# Designing around a tyrosine of a GntR family regulator

A tyrosine sat at the end of a largely hydrophobic helix in the target, a GntR family transcriptional regulator from Alphaproteobacteria. Beside it lay a sheet bearing both arginines and nonpolar side chains.

Target sequence: MNRIAVAREMGSPLHHQIYLVLADGISTGRYAVGEALPTEEQLTRMFSVSRITVRRAMASLQDAGLIERGAGRRTVVKPQIGQAMRMPMSSVIENIVAYGTETVAKVLEFGYVEARGFAREKLWQGDRPVQRAVRVRSQNGVPVMHLVSYVPEALGRTFTADELNRIPLYKLLARAGVKIAGAQQLVSASLAEPLVASRLGVKVGAALIDLRSLMLDRDGRAVEYVEMLAVPEHLKLRYDMQPEQFQSSSSSGPRASRAPHERAGRARSGRK

Starting 71-residue minibinder: GDSPKEVNEELEKLIDELAEKLAKKGNNDFIMVQLRYLLQILNREVAEGKIKSRKEARELVKEIEKKILGN

Computed backbone of the complex, before any changes:
């Protein structure tokens, strides 16, 4: 069982740091929906903290709706309520206009690891490892984005960390004969866990824009998975709402199938 | 005439050319992901009949490029 470091100094209480590490594990899929979290005893050993500290972190996870905790029951990850909203083309263009500025990347970690969480699920390689690289991108010396990229081993071994520092990943994949033809992107928010906070120069618990991208080849096979955490002062996502988006229903084509029975906690958009 | 496949191939070529121009200004992983997402939106618009020819694709991407590069 791996030990996880926490800062014992003021600025962020231990239970909050544990909460942030566990919440990150839930959001990255290290703890899958319906999966049991490590026990309180295991967590006290993992973090080297008191059981009372672990219980506070667990209570906070439950209050945030991330886990279910009952008397005599194992603690499990809850499904998250919500429906992804597709970003309009105009918003994508405006994001490119706003943030197409020069940045410098620095590779902090580069190696081959056992795939875990969402990377394992989406990049399925059997027992083969995946290349994992951690980069921080800076603008004018200021860190703005933390990236963790995962690439199937066979593709990853066609390039080095030094090349990744100088050449965009999509070009390295193209050099290996892979053409990225599509992407799936999930946008949400996360709070900076201690290691990410240190690398970005932000406070532990600072709000970050969370961008998860799955890059697909022409056959729909996943060739890259990226977890991007961006400092909001340097990245804002723009949505330009049009009148048809407020109406949500009419088209001149065939009848759309009816929306499923209501889902809890929805914001509805999805056409166009 | 142009098939949806032909239009999508033209769009991909044009977006790749834009990506090369942006990469010369510096590598930005967020922007590269956004360009691939833009291509996916454009492919959907071809499937929906909103972009019907390679000429329309070229004109649309030219306007997008102008906005992005400021030309």
């Amino acid at each position: 069982m791996n030990r996880i470091a926490v800062a014992r100094e003021m600025g962020s209480p231990l239970h909050h740091q544990i909460y942030l590490v566990l919440a990150d594990g839930i959001s990255t899929g290290r703890y899958a929906v319906g999966e049991a979290l490590p026990t309180e005893e295991q967590l006290t050993r993992m973090f080297s903290v008191s059981r009372i500290t672990v219980r506070r972190a667990m209570a906070s996870l439950q209050d945030a709706g991330l886990i279910e905790r009952g008397a005599g029951r194992r603690t499990v990850v809850k499904p998250q309520i919500g429906q992804a909203m597709r970003m309009p083309m105009s918003s994508v263009i405006e994001n490119i206009v706003a943030y197409g500025t020069e940045t410098v990347a620095k590779v902090l970690e580069f190696g081959y690891v056992e795939a875990r969480g969402f990377a394992r699920e989406k990049l399925w390689q059997g027992d083969r490892p995946v290349q994992r690289a951690v980069r921080v991108r800076s603008q004018n010396g200021v860190p703005v984005m933390h990236l963790v990229s995962y690439v199937p081993e066979a593709l990853g071994r066609t390039f080095t960390a030094d090349e990744l520092n100088r050449i965009p990943l999509y070009k390295l994949l193209a050099r290996a004969g892979v053409k990225i033809a599509g992407a799936q992107q999930l946008v949400s928010a996360s709070l900076a866990e201690p290691l990410v906070a240190s690398r970005l120069g932000v406070k532990v618990g600072a709000a970050l824009i969370d961008l998860r991208s799955l890059m697909l080849d022409r056959d729909g096979r996943a060739v890259e998975y990226v977890e991007m955490l961006a400092v909001p002062e340097h990245l804002k996502l723009r949505y330009d709402m049009q009148p048809e988006q407020f109406q949500s229903s009419s088209s001149s084509g065939p009848r759309a199938s009816r929306a499923p029975h209501e889902r809890a906690g929805r914001a509805r958009s999805g056409r166009k | 005439g142009d098939s949806p496949k032909e239009v999508n191939e033209e769009l991909e070529k044009l977006i790749d050319e834009l990506a090369e121009k942006l990469a010369k200004k510096g590598n930005n992983d967020f922007i590269m992901v956004q360009l691939r997402y833009l291509l996916q939106i454009l492919n959907r618009e071809v499937a929906e009949g909103k972009i019907k020819s390679r000429k329309e694709a070229r004109e649309l991407v030219k306007e997008i490029e102008k906005k992005i590069l400021g030309n």

All structures and outcomes here were computed, and none was tested by experiment. Each design was compared with the reference, the best design up to that point. Swaps always refer to the binder.

The binder's second helix initially supplied most contacts, reaching the target's Met89, Ile96 and Tyr99 and the sheet. Its first helix formed salt bridges, and its third leaned on the target's Ile93 and Ile96.

## The central helix and its neighbours

D16A, F30Y and R44F together were predicted to be damaging. The binder lost Asp16's salt bridge to target Lys179 and added a hydroxyl to Phe30, which had nestled among target Tyr99, Leu211, Leu235 and Leu237. Either change might have outweighed removing Arg44 from beside target Arg86, but no reliable pose emerged.

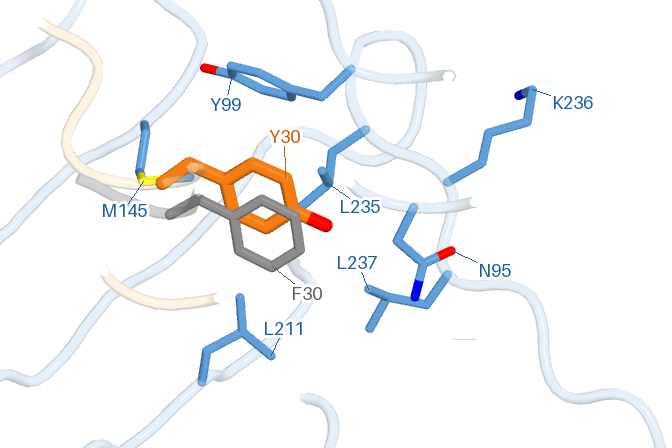
F30Y near target Tyr99, Leu211 and Leu235, with the old side chain gray, the new one orange and target residues blue. Dashes in these pictures mark polar contacts in a single prediction; the text counts only contacts that most of the models share.

With A23W, N28Y and L42Y, predicted affinity fell. Binder Ala23 had grazed target Tyr170, Asn28 had hydrogen-bonded to target Tyr99's backbone, and Leu42 had touched target Met89. The rings may have crowded these sites, though their placement was uncertain.

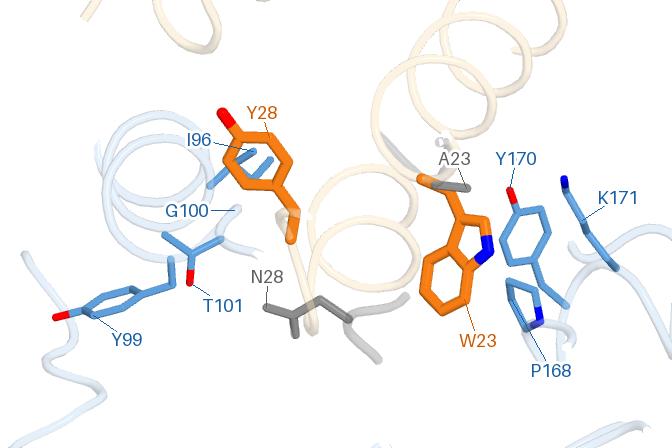
N28Y and A23W overlaid on the earlier pose, near target Tyr99 and Tyr170.

I31D, Q40L and K67F were predicted to diminish binding, and gave no dependable pose. A charge replaced binder Ile31 against target Ile96 and Tyr99, plausibly a costly burial. Leucine also could not reproduce Gln40's hydrogen bond to target Ala183's backbone, and Lys67's contact with target Ile93 was altered too.

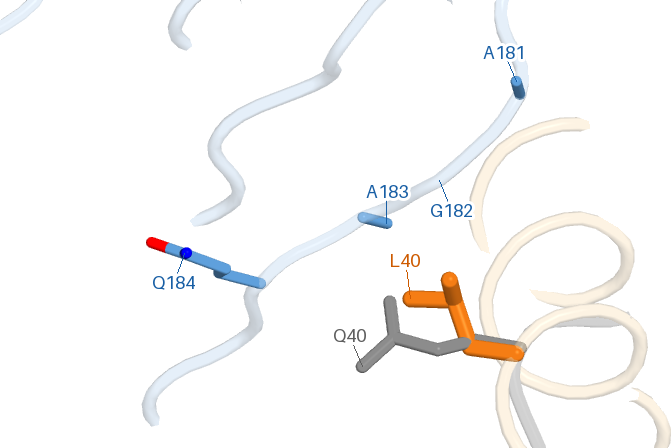
Q40L overlaid on the earlier pose, near target Gly182 and Ala183.

## The loop before the central helix

N28D alone made the modelled interaction stronger and became the reference. Like the asparagine, binder Asp28 hydrogen-bonded to target Tyr99, but it added a salt bridge to target Arg137. Gaining a complementary charge at almost the same size probably explained the benefit.

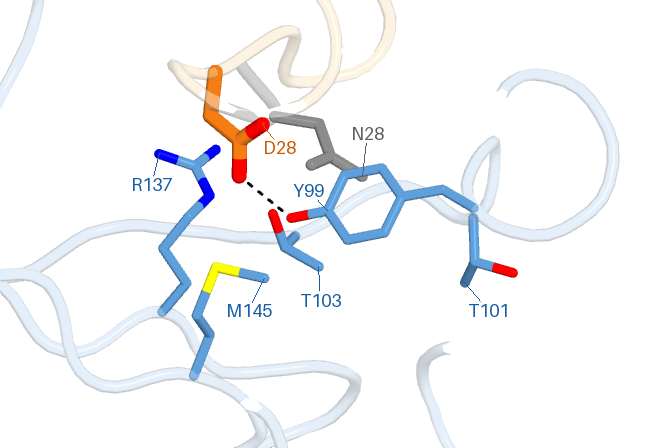
N28D beside target Tyr99 and Arg137.

Predicted affinity was lower for N27Y. Binder Asn27 had only brushed the target, whereas the tyrosine rested against target Pro168 and Tyr170. However, binder Ala19 lost its backbone hydrogen bond to Tyr170 and Val33 left target Ala183, perhaps cancelling the gain.

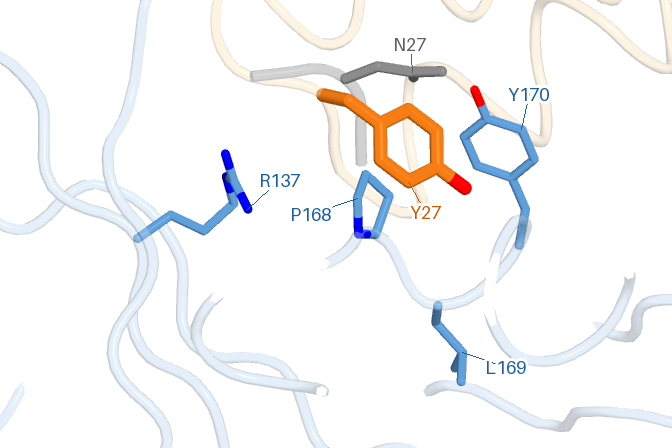
N27Y beside target Pro168 and Tyr170.

G1M, K25S and L60K sharply lowered predicted affinity, leaving no credible pose. Of these binder residues, only Lys25 had steadily touched the target, at Glu102. The contacts hardly explained so large a loss; a lysine replacing Leu60 may have unsettled the binder's own fold.

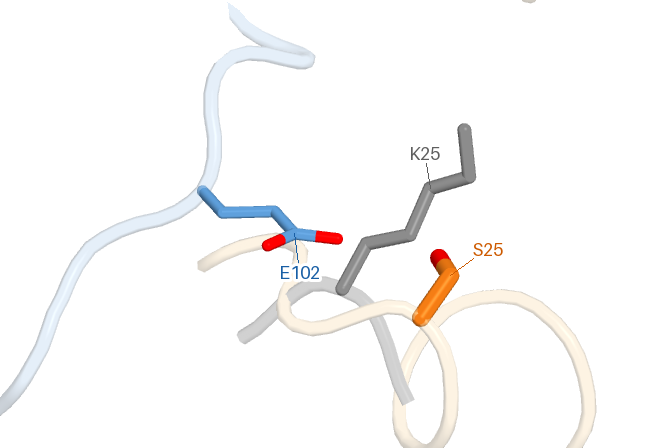
K25S overlaid on the earlier pose, near target Glu102.

## The nonpolar face

E12I, F30L and I68M were predicted to be severely damaging. Binder Glu12 had paired with target Lys179, Ile68 had met target Ile96, and Phe30 had occupied the pocket beside target Tyr99. Leucine might have underfilled that pocket, but without a trustworthy pose this remained conjecture.

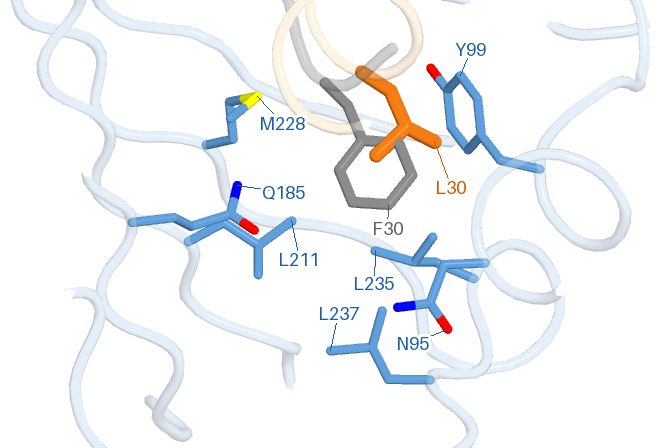
F30L overlaid on the earlier pose, near target Tyr99, Leu211 and Leu237.

The modelled interaction got weaker with M32V, L38F and I41A, and its geometry was uncertain. Binder Met32 had reached target Tyr170, while Leu38 and Ile41 had covered target Met89. Shortening two side chains and enlarging another could have spoiled the fit despite keeping all three nonpolar.

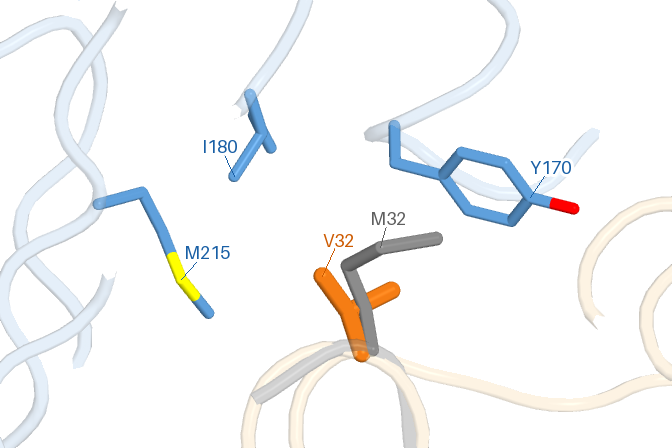
M32V near target Tyr170, Ile180 and Met215.

For K25S, V33F and Q34N, predicted affinity fell steeply and no pose was convincing. Binder Val33 had sat against target Ala183, Gln185 and Met215, where a ring may not have fitted. Shortening Gln34 risked its hydrogen bond to target Gln185, and Lys25, the neighbour of target Glu102, was again removed.

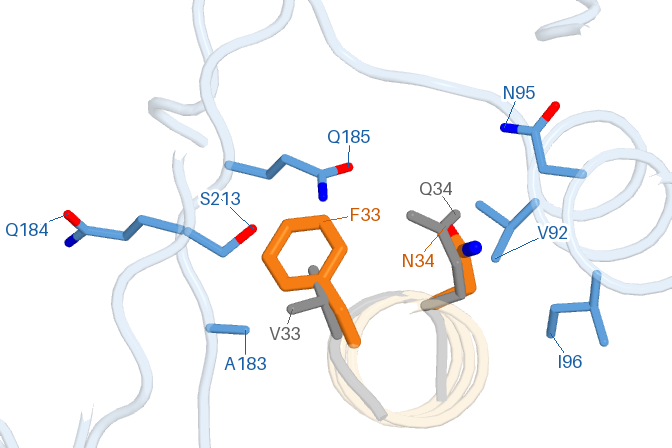
Q34N and V33F overlaid on the earlier pose, near target Ile96, Ala183 and Gln185.

## The strand edge and the flanking helices

D16N, N27Y and R36S were predicted to be advantageous, and all were carried forward. Binder Asn16 traded the salt bridge with target Lys179 for a hydrogen bond to target Ile180's backbone, previously Arg36's partner. The small Ser36 lay against target Gly182 and Ala183, and binder Leu39 gained target Ala181, suggesting a closer fit along this strand. Tyr27 touched target Tyr170; having been unfavorable alone, it either depended on its companions or was offset by them.

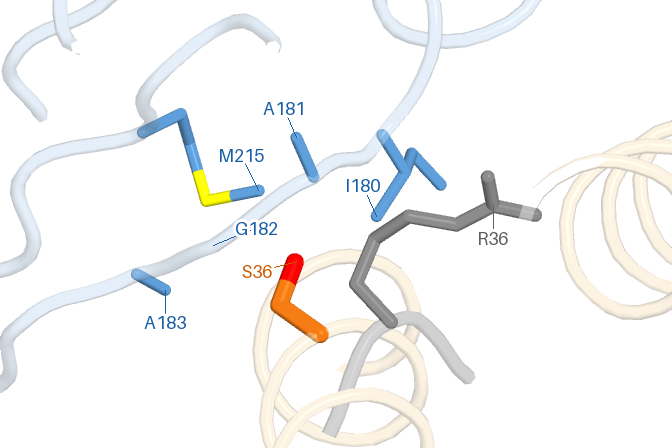
R36S beside target Ile180, Gly182 and Ala183.

Predicted affinity dropped with K25R, I31V and I68L. Binder position 25 still only skimmed target Glu102, and Leu68 added target Ile93 to its contact with Ile96. Val31, however, scarcely reached target Ile96, Tyr99 and Gly100, so the missing methyl group was a plausible cause.

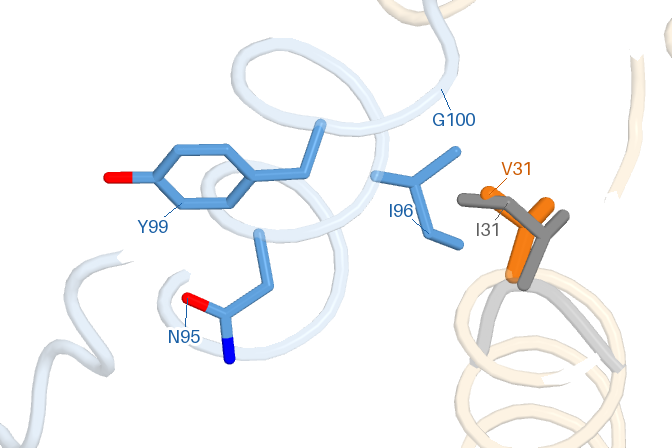
I31V beside target Ile96, Tyr99 and Gly100.

E12L, A23D and L35F were predicted to boost binding and formed the next reference. Binder Leu12 lay against target Lys179, Ala181 and Arg218, probably using the long side chains' nonpolar stems, while Glu9 took over the salt bridge to Arg218. Binder Phe35 stayed on target Ile96, and Asp23 made less contact than the alanine had. No swap could be credited individually.

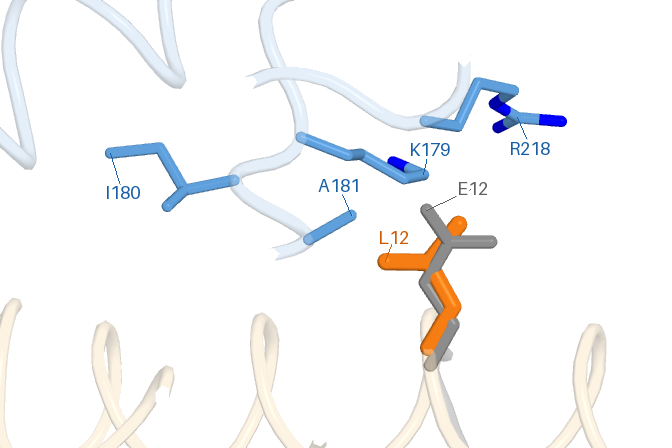
E12L beside target Lys179, Ala181 and Arg218.

## The pocket and loop around target Tyr99

F30T, Q40N and K67R made the modelled interaction much weaker, with no reliable pose. Binder Gln40 had been marginal, and arginine kept Lys67's long, charged character beside target Ile93. Suspicion therefore fell on putting a small, polar threonine in Phe30's hydrophobic pocket.

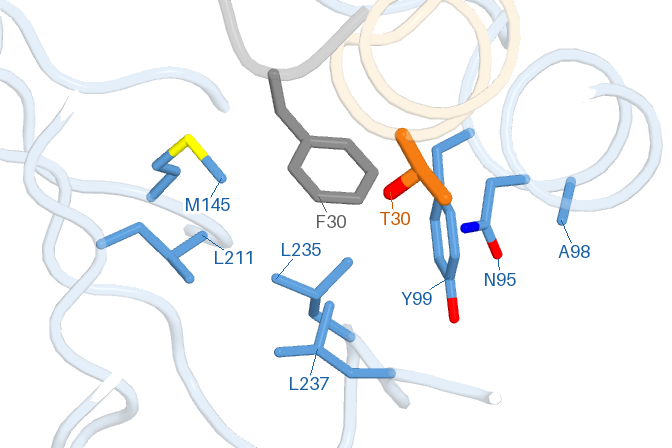
F30T overlaid on the earlier pose, near target Tyr99, Leu211 and Leu235.

Predicted affinity was far lower with A19S, G26E and F35L. Binder Gly26's backbone had hydrogen-bonded to target Thr101 and Thr103, and Ala19's to target Tyr170; both replacements made only glancing contact. Glycine may have allowed a loop shape that glutamate could not. Binder Leu35 still met target Ile96, but Asn16 lost its bond to target Ile180.

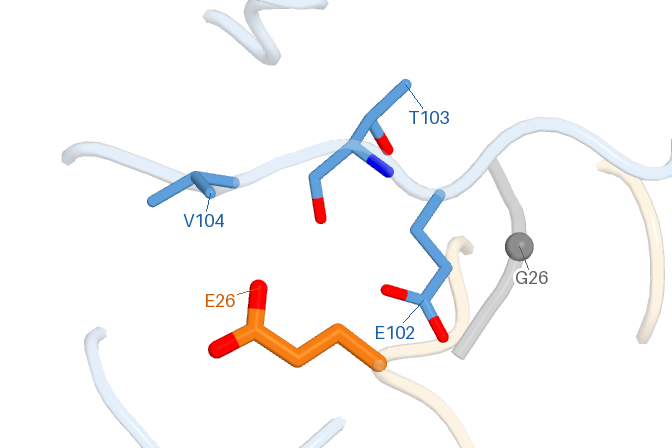
G26E near target Glu102, Thr103 and Val104, with the old binder overlaid on the new pose.

E9H, Y27I and D28A were predicted to diminish binding greatly, and yielded no credible pose. In the reference, the loop had rearranged: binder Tyr27 lay among target Tyr99, Val144, Met145 and Leu235 and hydrogen-bonded to target Gln139 and His234. Binder Asp28 paired with target Arg135 and Arg137, and Glu9 with target Arg218. Removing the ring and both acids probably stripped away too much.

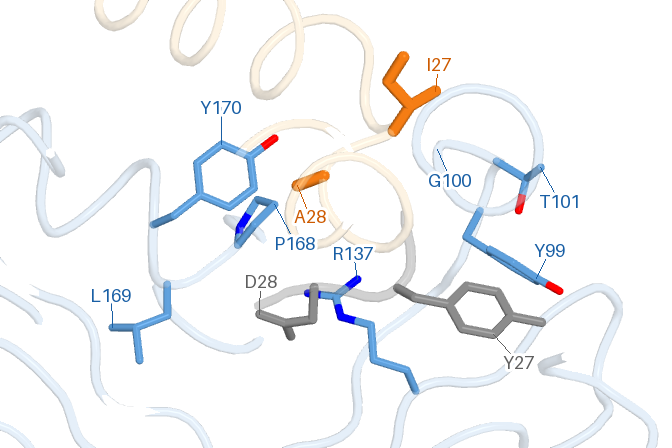
Y27I and D28A overlaid on the earlier pose, near target Tyr99, Arg137 and Tyr170.

## The whole interface

The best design carried E12L, D16N, A23D, N27Y, N28D, L35F and R36S. Its interface was confidently modelled, and its predicted affinity was far higher than at the start.

Final sequence: GDSPKEVNEELLKLINELAEKLDKKGYDDFIMVQFSYLLQILNREVAEGKIKSRKEARELVKEIEKKILGN

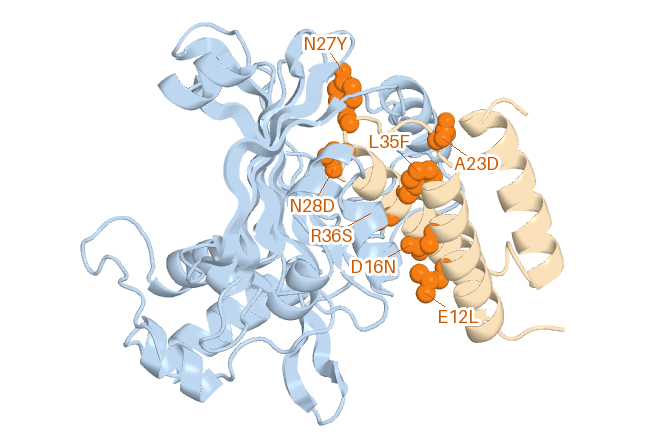
The final complex, with the target pale blue, the binder pale orange and side chains that differ from the start as orange spheres.

The predictions favored a nonpolar core: binder Phe30 and Ile31 around target Tyr99, Met32 and a compact Val33 against the sheet, and aliphatic residues at binder positions 38, 41 and 42 over target Met89. They also favored an acid at binder position 28 facing target Arg137, the only gain traced to a single swap.

Evidence from combined swaps supported binder Gly26 and Tyr27 in the loop, and Leu12, Asn16 and a small residue at 36 along the target's Lys179–Ala183 stretch. The modelled results argued against replacing binder Phe30, shrinking or charging Ile31, enlarging Gly26 or Val33, and removing the acids that faced the target's arginines.